Designing a minibinder for a Sulfolobaceae SHSP domain-containing protein

The target is an SHSP domain-containing protein from Sulfolobaceae: MITMPAFKDLYEMIRQLMDEEEEEIENTINEAEKEIEGMIPLYTRYEEGGSLYYIIDVPFINYSTVYVKIEKNHLDFSCQDKKQRKYTLRIKIPEKYQNYDVKVINRKGFVKIVLSKT

The starting binder has 80 residues: DLKEKLRILLAIERWFKRLVRSGSITFRTVALLRYIYSRVGVRALRELDEKGERERYEEFRRRIYEEWDEMNEVYRRLRQ

Modelled complex:
Amino acid sequence: MITMPAFKDLYEMIRQLMDEEEEEIENTINEAEKEIEGMIPLYTRYEEGGSLYYIIDVPFINYSTVYVKIEKNHLDFSCQDKKQRKYTLRIKIPEKYQNYDVKVINRKGFVKIVLSKT
Amino acid sequence: DLKEKLRILLAIERWFKRLVRSGSITFRTVALLRYIYSRVGVRALRELDEKGERERYEEFRRRIYEEWDEMNEVYRRLRQ
């Protein structure tokens, strides 16, 4: 079978991500079992200073259509782009962030969602 | 760095297409590749945006989303 230099790099990346973010990766894979309408945006998350951050990239986003809701163990995100195409994202979040304050920050080219404790 | 991230994205694209063509793609595999692709893709796009390389940013975003949409199509199909 084909062996490529980038294959080893991908394997190392997978190992690092699984070691560092095992719970988030597992939740994201399991989230696939839930129905999602519309297009799925590129996104990533990180934790810093006790807060949880989501970076969501949507081409030509219409910021007036951004909707974010925390419900039970999930973050629900939706928006439209300037051609009115719908983007949706439903992510399982750790239980400890369930009661955190939610802040939505529109930045050039992306949306940042911050879960922080008051 | 950016070169590393772009190489990873390309490797995932090649691996994904090969698995689809051979009929070897599984739900768990596409879900994993999709997750990594999104994470690396956002980081690459953020780096391009921070450098002020707007034209390269738009070019890479278009290409990344083209591949990303293909992955999501397979992802949803295999989810059943």

The site spans a helical stretch of the target, from about L10 to A32, and a surface of strands and loops that includes I40 to R45, I55 to P59 and F110. Binder helix 1 meets the beginning of the helical stretch, helix 2 touches both regions, and helix 3 lies mainly along the strands and loops. All structures here are computed, so every effect on binding is a prediction rather than a measurement.

Each candidate is compared with the baseline, the best design so far, which at first is the starting binder.

1. Q: Is R61F predicted to strengthen or weaken binding? A: It is predicted to weaken it. In helix 3, binder R61 forms a salt bridge with target D57 and rests against target P59. Phenylalanine cannot supply that charge pairing, a plausible cause of the loss, though the candidate has no reliable bound structure to inspect.

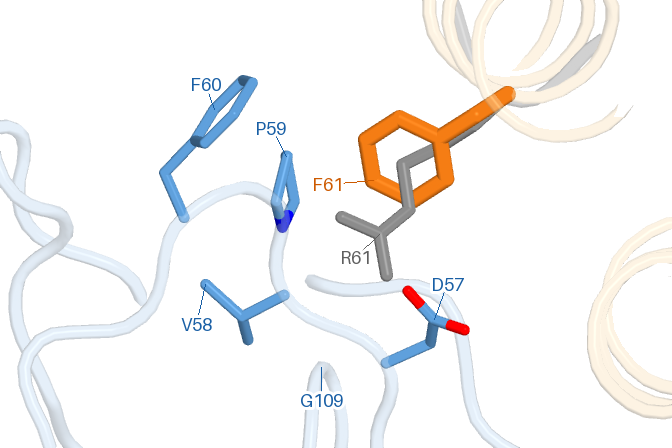
R61F beside target D57 and P59, with the old side chain gray, the new one orange and target residues blue. Throughout, dashed lines are the polar contacts of just the one model drawn; the text follows the consensus of the predictions, so the two can differ.

2. Q: Relative to the baseline, would Y65F be expected to raise or lower binding? A: Lower it, most likely. Binder Y65, in helix 3, sits against target L42 and P59 and hydrogen-bonds to the backbone of target L42 and D57. The candidate's placement is uncertain, but since phenylalanine lacks only the hydroxyl, those bonds probably matter.

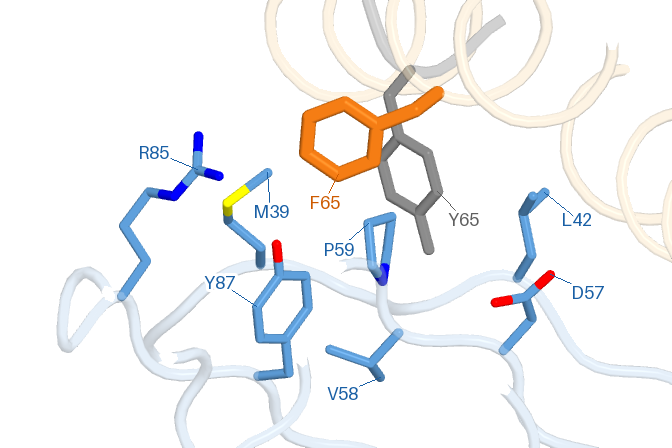
Y65F with target L42, D57 and P59.

3. Q: Is I12E predicted to be a gain-of-affinity edit? A: No, it reduces predicted affinity. Binder I12, in helix 1, has no consistent contact with the target, and the candidate finds no clear binding position, so contacts do not explain the result. A charge at this hydrophobic position may disturb the binder's own packing.

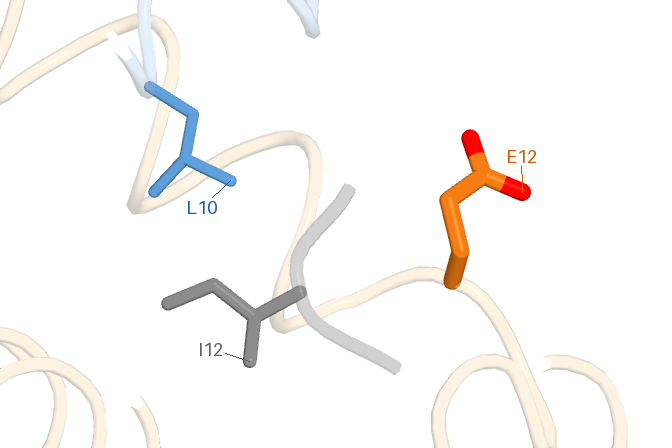
I12E overlaid on the baseline's pose, near target L10.

4. Q: Does R34K/Y65F leave the target bound more firmly than the baseline does? A: No, less firmly, by prediction. Binder R34, in helix 2, only grazes target I40, while the edit at binder Y65 again removes the hydroxyl that bonds to the target backbone. The new contacts cannot be established. Y65F is unfavorable alone, so little can be concluded about R34K.

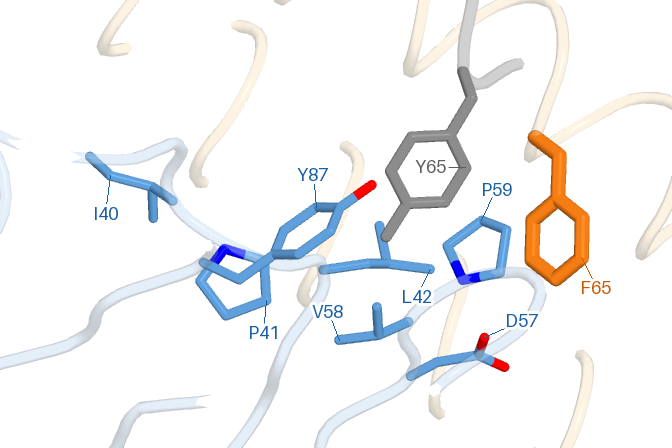
The Y65F edit of R34K/Y65F, with target P41, L42, D57 and P59.

5. Q: Does Y35R/D49H make this a weaker binder? A: No, predicted binding is about unchanged, and the baseline stays. In helix 2, binder Y35 hydrogen-bonds to target E21 and lies along E24, I25 and T28. Arginine forms salt bridges with target E21 and E24 and a hydrogen bond to Y43, but comes close to the target's positive R45. Binder D49 has no regular partner, whereas histidine reaches target K108. Gains and costs may cancel.

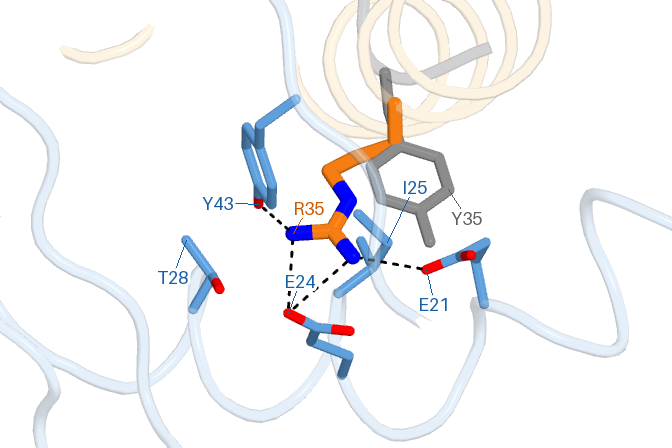
Y35R among target E21, E24, I25, T28 and Y43.

6. Q: Is predicted binding increased, decreased or unchanged with D49N? A: Decreased. The edit removes a negative charge from binder helix 2, at a position with no lasting target contact. No dependable arrangement of the complex emerges, and the contacts offer no explanation.

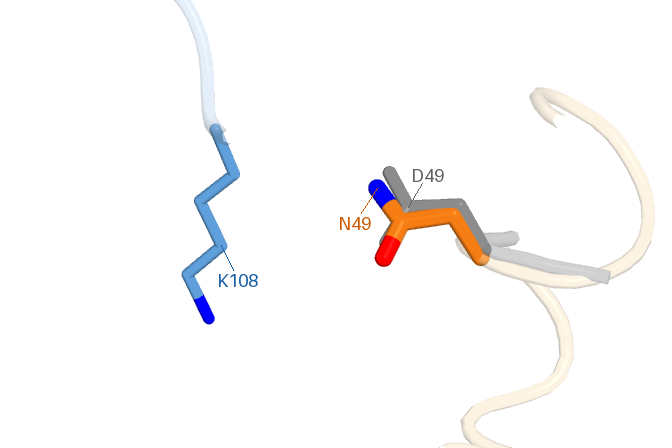
D49N near target K108.

7. Q: Is W68F predicted to strengthen or weaken binding? A: Neither; predicted binding stays about the same, and the edit is not kept. Binder W68, in helix 3, covers target I40, P41 and L42 and hydrogen-bonds to the I40 backbone. Phenylalanine loses the bond but covers the same residues, suggesting that hydrophobic packing is the main job here.

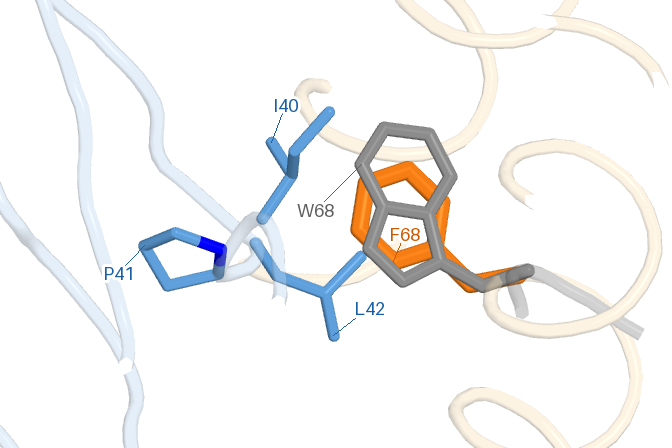
W68F against target I40, P41 and L42.

8. Q: Would Y37S/R76M be expected to raise or lower binding relative to the baseline? A: Lower it, most likely. Binder Y37, in helix 2, just brushes target L42, and binder R76, in helix 3, hydrogen-bonds to the backbone of target G38. The candidate cannot be placed reliably. Losing either the aromatic bulk or the hydrogen bond could be responsible.

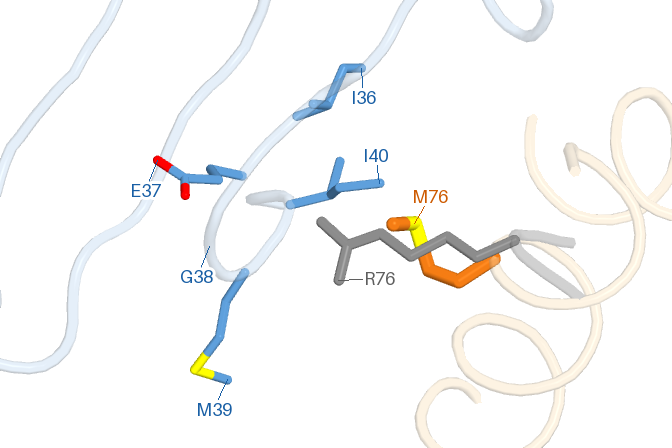
R76M overlaid on the baseline's pose, beside target I36 to I40.

9. Q: Does R28K/D49S bring a gain in affinity? A: No, computed affinity falls. Binder R28, in helix 2, forms a salt bridge with target E26, while binder D49 has no stable partner. Lysine keeps the charge with less reach, but the complex is too uncertain to show whether the bridge survives. Since D49N also fares worse, the serine is a possible cause too.

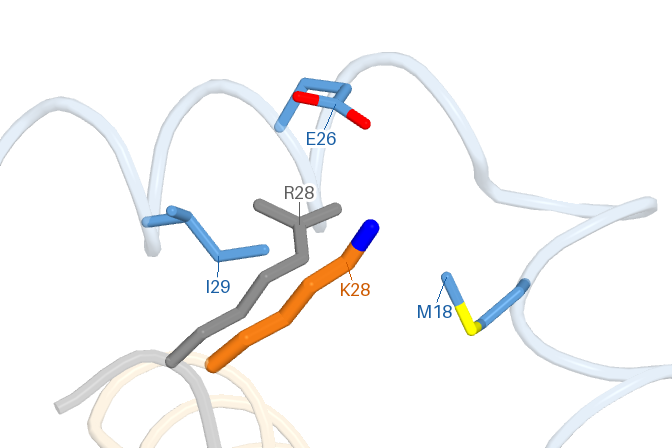
R28K with target M18, E26 and I29.

10. Q: Does L32M leave the target bound more firmly than the baseline does? A: Yes, far more firmly in the prediction, and this becomes the baseline. Binder L32, in helix 2, contacts target I25; methionine keeps that contact and also reaches target M18. Nearby, binder Y35 gains packing against target E21 and Y43, although binder W15 loses target F7. The longer, flexible side chain probably fills this hydrophobic space better.

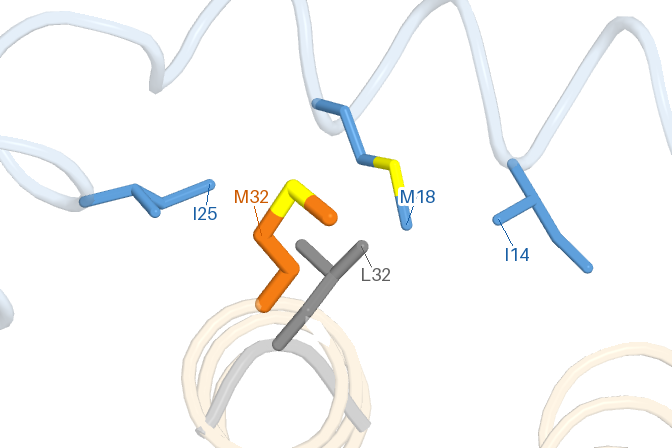
L32M with target I14, M18 and I25.

11. Q: Does Y57F make this a weaker binder? A: Yes, it is predicted to be weaker. Binder Y57, in helix 3, hydrogen-bonds to target D57. Phenylalanine gives up that bond and leans on target F110 instead. Binder D49 also gains contact with F110, and binder Y65 gains a bond to target D57, but these apparently do not make up for the missing hydroxyl.

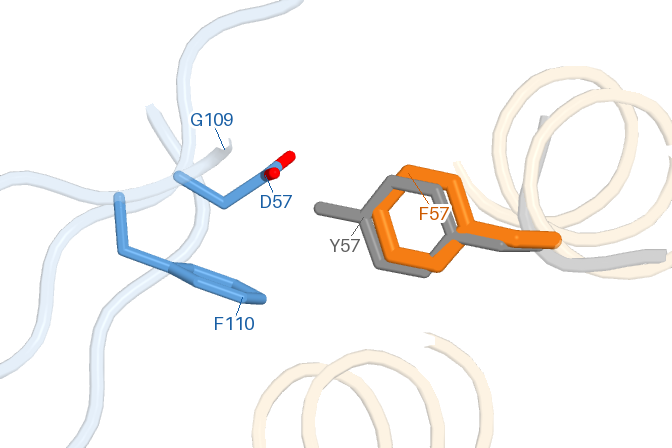
Y57F beside target D57, G109 and F110.

12. Q: Should predicted binding with R39K be classed as increased, decreased or unchanged? A: Increased, so R39K joins L32M in the baseline. Before the edit, binder R39, in helix 2, forms salt bridges with target E20 and E21. Lysine keeps only the E21 bridge, along with the packing against target E21 and T44, and binder Y35 loses contact with target Y43. The contacts do not explain the gain; perhaps the slimmer side chain fits more easily.

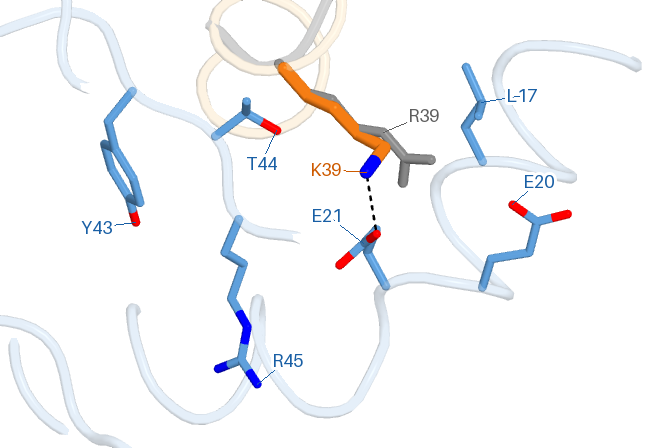
R39K among target E20, E21 and T44.

13. Q: Is I36L predicted to strengthen or weaken binding? A: It is predicted to weaken it greatly. Binder I36, in helix 2, nestles against target L17, M18 and E21. Leucine retains these and adds target I25, while elsewhere binder I8 gains target L17 and binder R79 loses packing with target A32. These shifts hardly account for so large a drop, so isoleucine's branching near the backbone may matter to the fit.

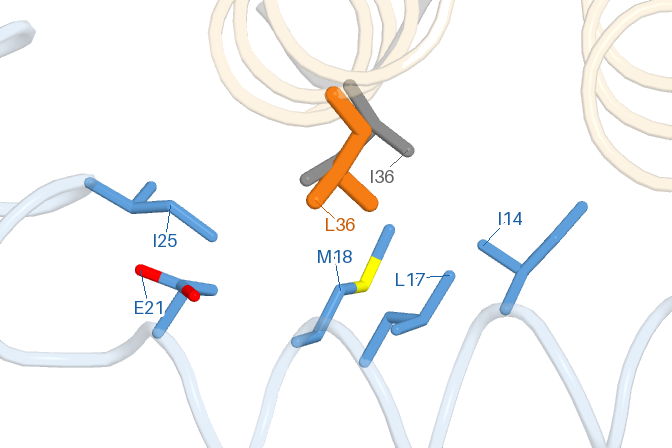
I36L with target L17, M18, E21 and I25.

14. Q: Relative to the baseline, would Y75I be expected to raise or lower binding? A: Neither; it would likely leave binding unchanged, and it is not adopted. In the baseline, binder Y75 of helix 3 only skims target T28 and A32, and isoleucine makes similarly faint contact with target E35. Contacts elsewhere come and go. The position seems to contribute little.

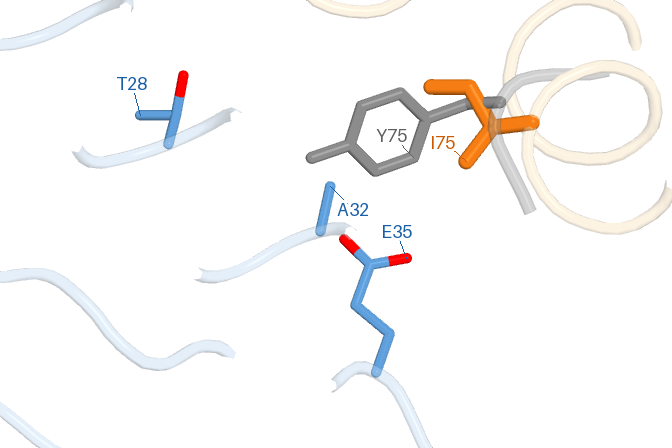
Y75I near target T28, A32 and E35.

15. Q: Does A11Q make this a weaker binder? A: No, modelled binding is about the same, and the baseline keeps alanine. Binder A11, in helix 1, touches target L10, and the longer glutamine also reaches target I14. Binder I36 gains target I25, but binder I12 and L33 lose target I14 and M18 respectively, which may offset the additions.

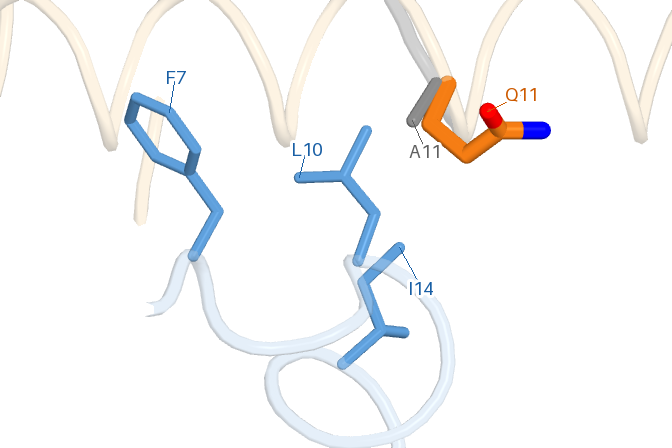
A11Q with target F7, L10 and I14.

16. Q: Does A11Q/R79A leave the target bound more firmly than the baseline does? A: Yes, predicted binding is firmer, and both edits are kept. Binder Q11 again spans target L10 and I14. In helix 3, binder R79 hydrogen-bonds to the backbone of target A32 and K34 and lies against A32 and E33, which alanine scarcely reaches. Meanwhile, binder Y35 gains packing with target Y43, and binder Y75 with target A32. Since A11Q alone is neutral, removing the long arginine may let the interface settle, though that benefit could depend on Q11.

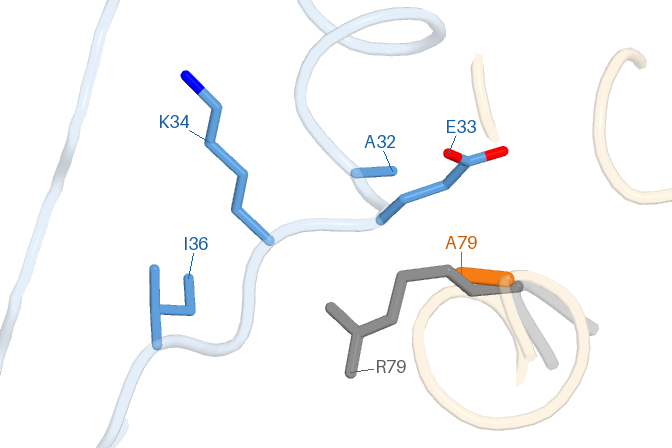
R79A beside target A32, E33 and K34.

The best design overall is A11Q/L32M/R39K/R79A, with a confidently modelled interface and far better predicted binding than the start: DLKEKLRILLQIERWFKRLVRSGSITFRTVAMLRYIYSKVGVRALRELDEKGERERYEEFRRRIYEEWDEMNEVYRRLAQ

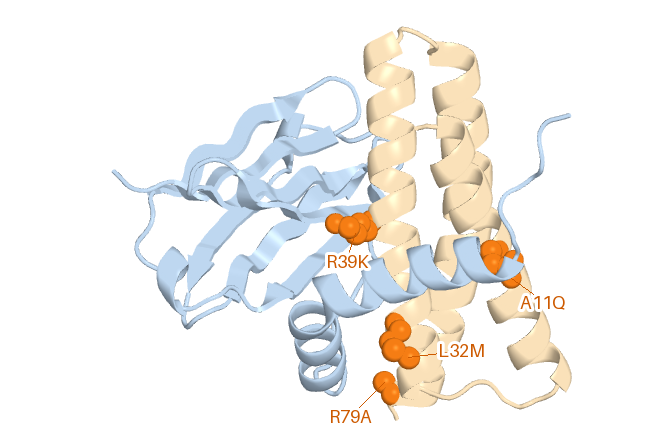
The final complex, with the target pale blue, the binder pale orange and side chains that differ from the start as orange spheres.

Against the target's helical stretch, the predictions favor hydrophobic side chains of particular shapes: methionine at binder position 32, reaching target M18 and I25, and isoleucine at binder position 36. Positive charges flank them, with binder R28 paired to target E26 and lysine preferred at binder position 39 opposite target E21. At the edge, a small residue at binder position 79 is favored, at least alongside Q11.

Against the strands and loops, the predictions favor keeping binder R61 and the hydroxyls of Y57 and Y65, which engage target D57 and the nearby backbone. Binder position 68 accepts either tryptophan or phenylalanine over target I40 to L42. The edits to avoid are phenylalanine at binder positions 57, 61 or 65 and leucine at 36, along with I12E and D49N, which lower predicted binding even though neither position contacts the target consistently in the starting design.